Side-chain changes in a minibinder against a Corynebacterium phosphopantetheine-binding protein

The target was a phosphopantetheine-binding protein from Corynebacterium.

Target sequence: MSEPISEPTGQPTEQPPMTLSQLRADIAAILDCDPDALSDDVPLTDQGMDSIRLVTLAENWRLAGYNVQFHVLFEQPYLRQWLAAFAEN

Starting binder sequence: SREDRRFERILRSMSDEDLDDLAENLAEALRILEAKLEERGSERLDAAVRFIAYILDRVRRFIQERAARRA

Predicted starting complex, target first:
């Protein structure tokens, strides 16, 4: 298998900038829903996002090589706003 | 809960360095949000501060407990 079970540490490679499409896909995956089912106009907490899922996503992104500003994720309720957490990536 | 057990498994799988980094990221986020709450508070911001403080406390306790077992 291509992934380690307990430490999904990616080898250092250039990470492309986070895109809205990728962000939507990752959020949908943690929420177990279709990316097209996510609403841009409903707070993520009303779509099933909780603090544990949020930290899980943030940590997964950090381990994948993104520089994630965690406070943006906790502060901003809407999906498009989360793109700002990756401003320097 | 089911999400709590998932979080516990994630923490157990993390290296000491990754756990320390996670705690530092959470502490930085808490500091930033507390400053914003003091400047112009809102119910949403207050809830965010309480969530992050709770998670940070859980991570720090996990770090301490694992260090104690290895000693």
């Amino acid at each position: 298998m291509s992934e380690p079970i307990s430490e999904p540490t990616g080898q250092p490679t250039e990470q492309p900038p986070m895109t809205l499409s990728q962000l939507r896909a990752d959020i949908a995956a943690i929420l177990d829903c279709d990316p097209d089912a996510l609403s841009d106009d409903v707070p993520l907490t009303d779509q099933g996002m909780d603090s544990i899922r949020l930290v899980t996503l943030a940590e997964n992104w950090r381990l994948a090589g993104y520089n994630v500003q965690f406070h943006v994720l906790f502060e901003q309720p809407y999906l498009r706003q989360w793109l700002a957490a990756f401003a320097e990536n | 809960s089911r999400e709590d057990r998932r979080f516990e498994r994630i923490l157990r799988s993390m290296s000491d360095e990754d756990l320390d980094d996670l705690a530092e990221n959470l502490a930085e986020a808490l500091r930033i949000l507390e400053a914003k709450l003091e400047e112009r508070g809102s119910e949403r911001l207050d809830a965010a501060v309480r969530f992050i403080a709770y998670i940070l406390d859980r991570v720090r306790r996990f770090i301490q407990e694992r260090a104690a077992r290895r000693a």

All structures and effects on binding described here were predicted by computation, and none was measured.

The first round made the change E3->V in the binder's first helix, where the glutamate lay against target I52 and R53 and formed a salt bridge with the latter. The predicted effect was negative, and the starting sequence remained the working design. V3 touched only target I52, which binder F7 no longer reached. Losing the charge pair may have contributed, as may valine's low helix propensity.

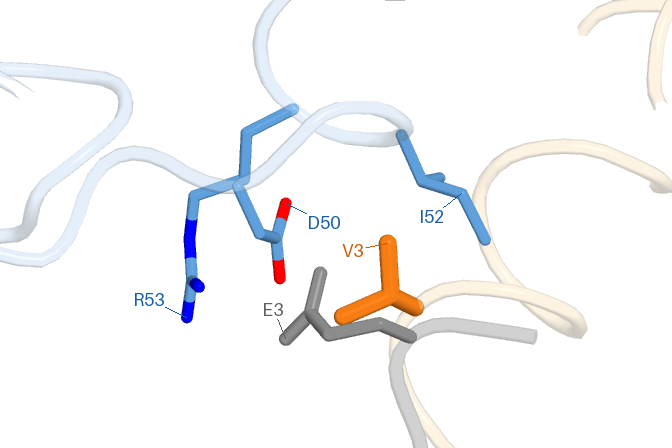
E3->V beside target D50, I52 and R53, with the old side chain gray, the new one orange and target residues blue. The close-ups each come from a single predicted structure, whose polar contacts are dashed; the text counts only contacts that most of the models share.

Round two tested I10->L further along that helix, at a residue resting on target T56. This was computed to be strongly favorable and was carried forward. L10 kept T56 and also reached target E59. Leucine branches farther from the backbone than isoleucine, which probably suited both the helix and the surface spanning these residues.

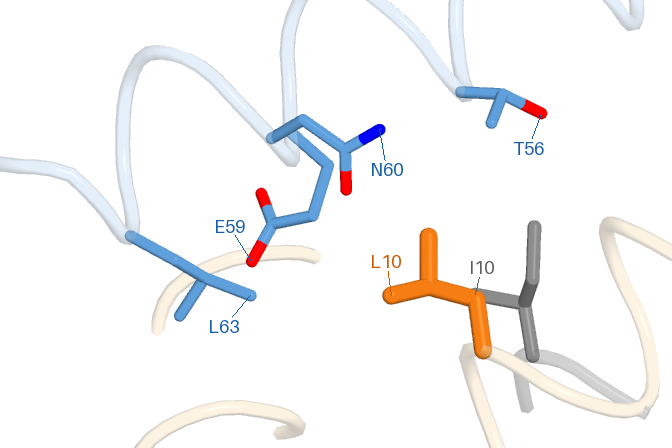
I10->L with target T56, E59, N60 and L63.

In round three, E3->A shortened the glutamate, which in the working design still touched target I52 and R53 but lacked the salt bridge. The predicted effect was positive, and the change was kept. A3 contacted only R53, while binder R6 gained a hydrogen bond to the target I30 backbone and a salt bridge with target D32. A small, helix-favoring residue may have let this end of the helix settle against the target.

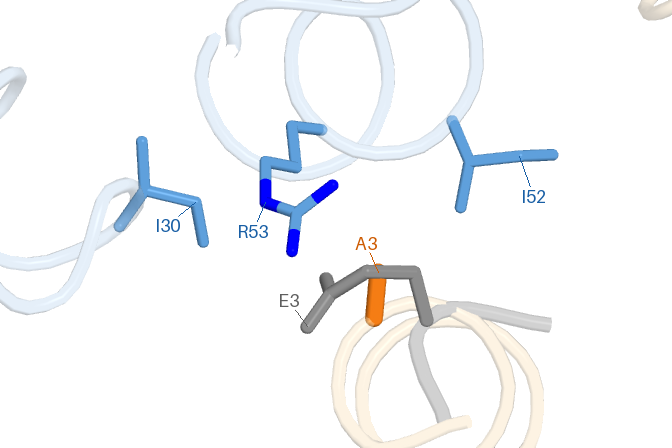
E3->A with target I30, I52 and R53.

Round four combined R6->P with A29->E in the second helix. Binder R6 had engaged target I30 and D32, and binder A29 had lain against target F70 and H71. The pair was computed to be unfavorable and was dropped. E29 hydrogen-bonded to target F70 and H71, but P6 made no stable contact, and binder D18 and D21 lost their bonds to target R62. Proline may have distorted the first helix, although neither change was tested alone.

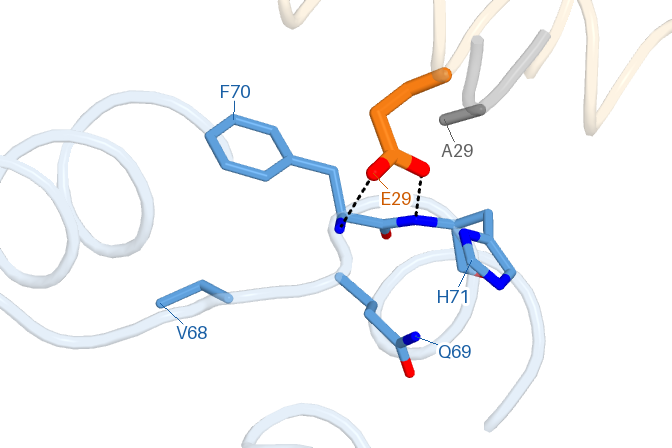
A29->E with target V68, Q69, F70 and H71.

Next, A3->V enlarged the alanine that touched target R53. Its predicted effect was negative, so alanine stayed. V3 added a contact with target I52, but binder R6 lost its hydrogen bond to target I30. Valine had now trailed both glutamate and alanine, suggesting that branching near the backbone fitted poorly here.

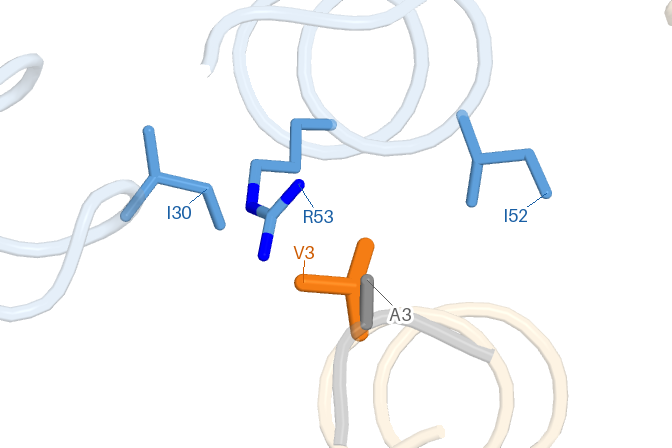
A3->V with target I30, I52 and R53.

Round six introduced L22->H in the second helix, where leucine sat against target E59 and F70. The change was computed to be unfavorable and was set aside. H22 retained both neighbors and hydrogen-bonded to E59, yet binder D18 and D21 lost their bonds to target R62, and binder F7 left target V55. The polar ring may have shifted the binder at a cost the new bond could not repay.

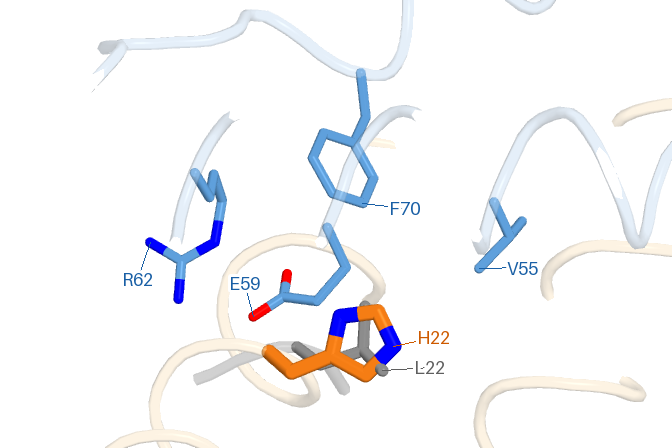
L22->H with target V55, E59, R62 and F70.

With R6->M, round seven replaced the arginine bonded to the target I30 backbone and paired with target D32. The predicted effect was neutral, and arginine was retained. M6 only grazed I30, while binder A3 picked up target I52. The arginine's polar bonds apparently added little, perhaps because water competed for them.

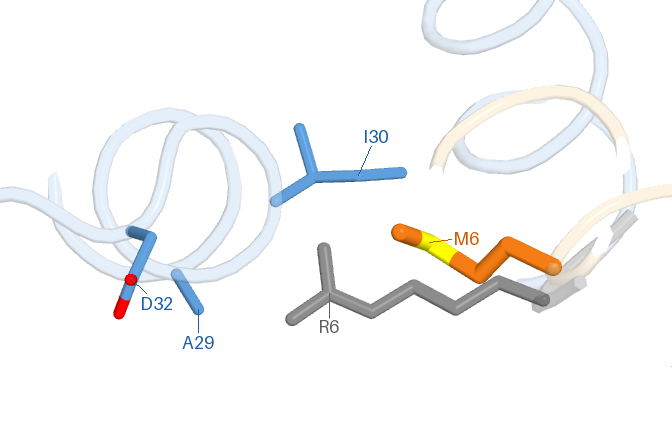
R6->M with target A29, I30 and D32.

Round eight made I52->A in the binder's third helix, at a residue contacting target F74. Computed to be favorable, it entered the working design. A52 still touched F74, and binder L33 and I55 now reached that ring too, although binder F51 left target S51. Removing bulk probably allowed the second and third helices to close around the phenylalanine.

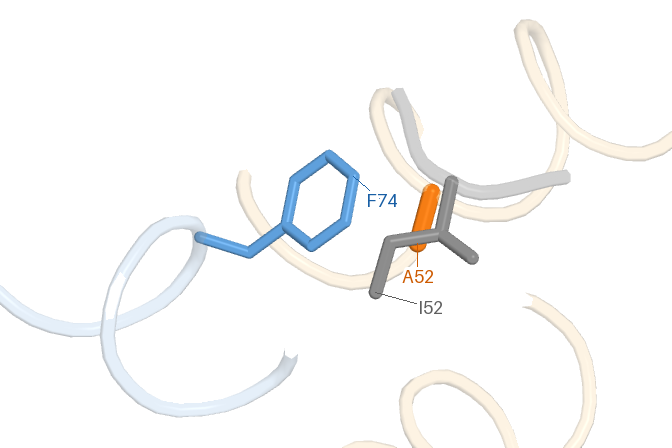
Binder I52->A with target F74.

In round nine, F7->N replaced a first-helix ring that lay on target I52 and V55. The predicted effect was strongly negative, and F7 stayed. N7 touched target I52 and hydrogen-bonded to target D50, but the binder shifted: its R6 approached the like-charged target R53, its L10 left target E59, and its R2 lost a salt bridge with target D32. A small amide was presumably a poor cover for this hydrophobic patch.

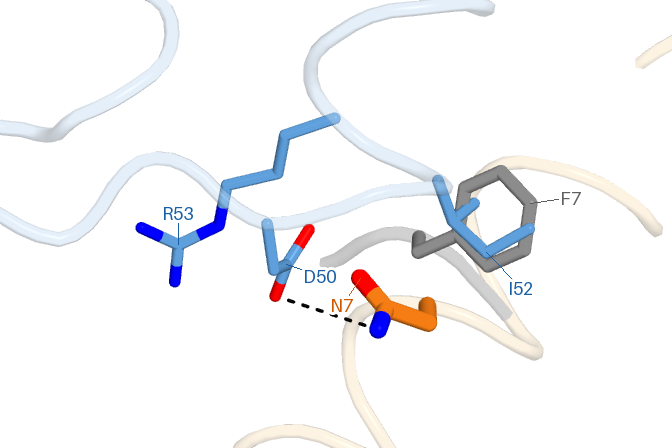
F7->N with target D50, I52 and R53, the old binder overlaid on the new pose.

Round ten tested R44->L in the third helix, where arginine leaned on target P77. The computed result was essentially unchanged, as was the working design. L44 found no lasting partner and binder L45 lost target E75, suggesting that these contacts contributed little.

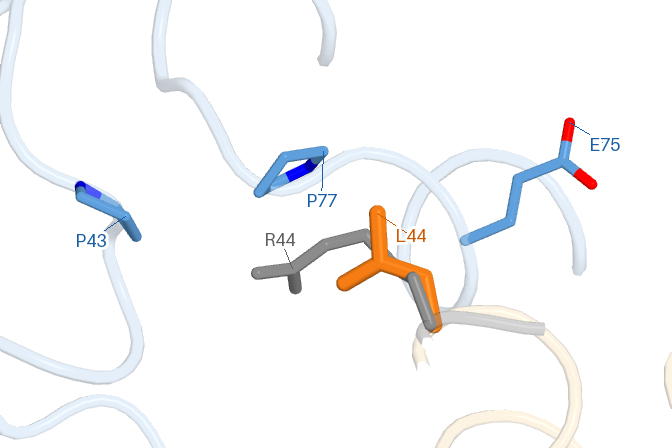
R44->L with target P43, E75 and P77.

The change R6->L followed, removing the arginine that touched target I30 and paired with target D32. It made no appreciable predicted difference and was not adopted. L6 merely brushed I30. As with methionine, the salt bridge from this position appeared dispensable.

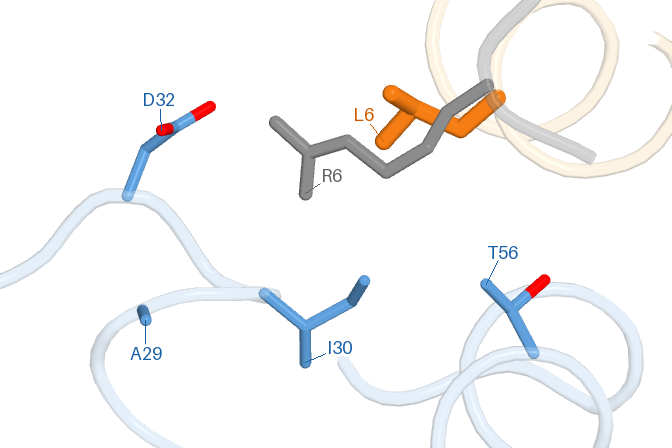
R6->L with target A29, I30, D32 and T56.

In round twelve, F7->Y added a hydroxyl to the ring resting on target I52 and V55. This was computed to be neutral, leaving phenylalanine in place. Y7 kept only target I52, which binder R58 also reached. Set beside the asparagine result, this suggested that a large aromatic side chain mattered more than its exact contacts.

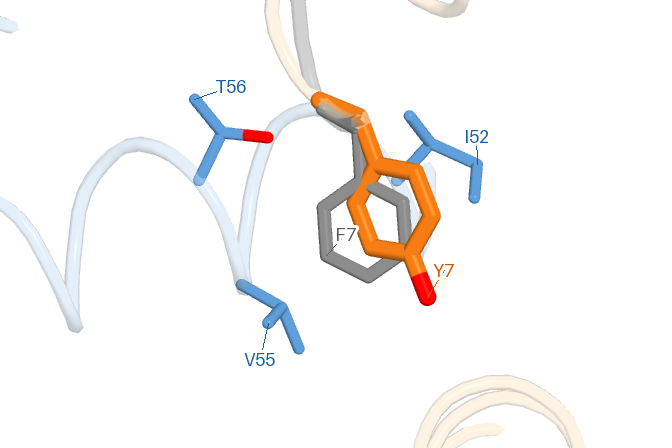
F7->Y with target I52, V55 and T56.

Round thirteen made L26->F in the second helix, where leucine met target F70 and F74. The change was computed to be strongly unfavorable and was discarded. F26 touched both rings and added target V55, but binder I55 lost target I52 and F74. The larger, rigid side chain may have wedged part of the third helix away from the target.

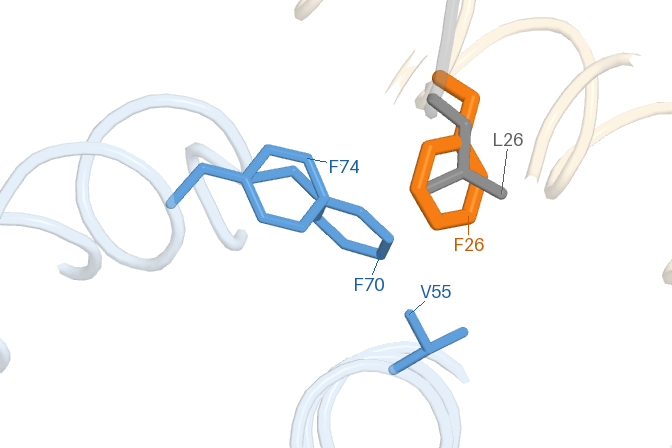
L26->F with target V55, F70 and F74.

Round fourteen paired A52->V with I55->V in the third helix. Binder A52 had touched target F74, and binder I55 had touched target I52, V55 and F74. Together they had little predicted effect, and the pair was not kept. Binder V52 held F74, binder V55 retained only target V55, and binder L33 lost target F74. Added bulk at one position may have offset its removal at the other, but the effects were not separated.

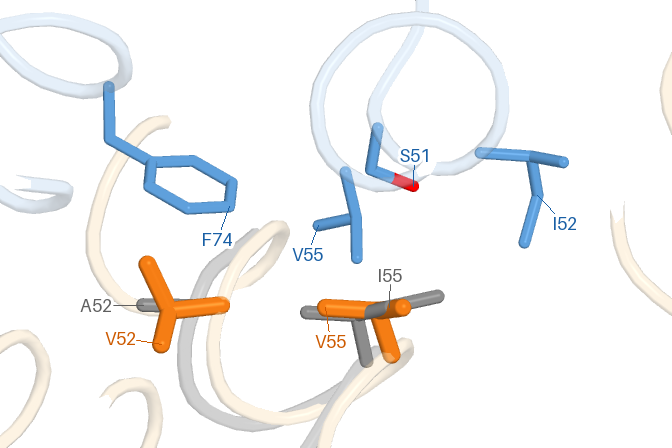
Binder A52->V and I55->V with target S51, I52, V55 and F74.

Round fifteen paired F51->G with I55->V. Binder F51 had rested on target F74, and binder I55 on target I52, V55 and F74. The predicted effect was positive, and both changes were carried forward. G51 only skimmed target S51 and F74, while binder V55 met target S51 and V55. Binder L26 gained target V55, and binder Y54 and R58 gained target I52. A flatter helix face probably let neighboring residues approach. The previous round hinted that glycine mattered, but it also altered position 52, so the credit remained with the pair.

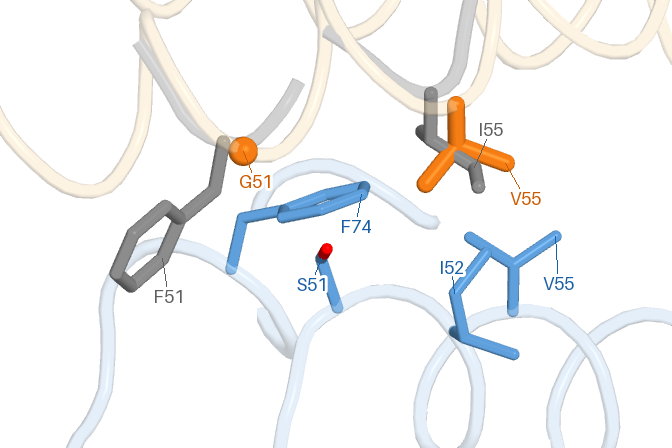
Binder F51->G and I55->V with target S51, I52, V55 and F74.

In round sixteen, A29->S added a hydroxyl to the binder alanine lying against target F70 and H71. The change was computed to be neutral, and alanine stayed. S29 kept both contacts and hydrogen-bonded to the H71 backbone, while binder N25 lost target F70 and binder R58 lost target I52. The new bond may only have balanced these losses and the cost of removing water from the hydroxyl.

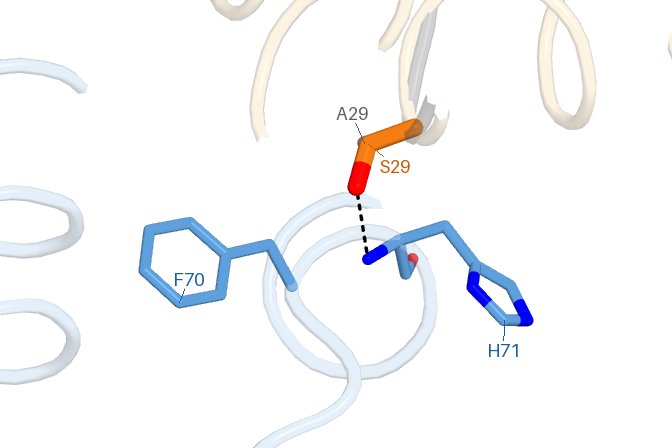
Binder A29->S with target F70 and H71.

The best design of the series carried E3->A, I10->L, F51->G, I52->A and I55->V. Together these were computed to be strongly favorable relative to the start, and the interface was predicted with confidence.

Final binder sequence: SRADRRFERLLRSMSDEDLDDLAENLAEALRILEAKLEERGSERLDAAVRGAAYVLDRVRRFIQERAARRA

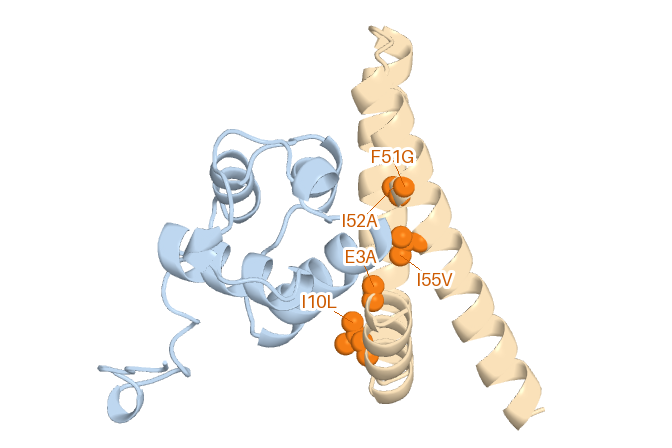
The final complex, with the target pale blue, the binder pale orange and side chains that differ from the start as orange spheres.

Overall, the predictions favored a binder that covered target I52, V55, F70 and F74 with nonpolar side chains without crowding them. On the binder's first helix, this meant an aromatic residue at position 7, supported by alanine at 3 and leucine at 10 against target T56 and E59. On the second, leucines at 22 and 26 suited target F70, with alanine or serine at 29 beside target H71. On the third, small residues were preferred: alanine at 52 facing target F74, and glycine at 51 together with valine at 55. Binder D18 and D21 bonded to target R62 but were never varied, whereas the arginines at binder positions 6 and 44 were replaceable.

The predictions disfavored valine at binder position 3, asparagine at 7, histidine at 22, phenylalanine at 26, and proline at 6 combined with glutamate at 29. Hydrogen bonds from newly introduced side chains brought no net predicted gain where existing contacts were lost.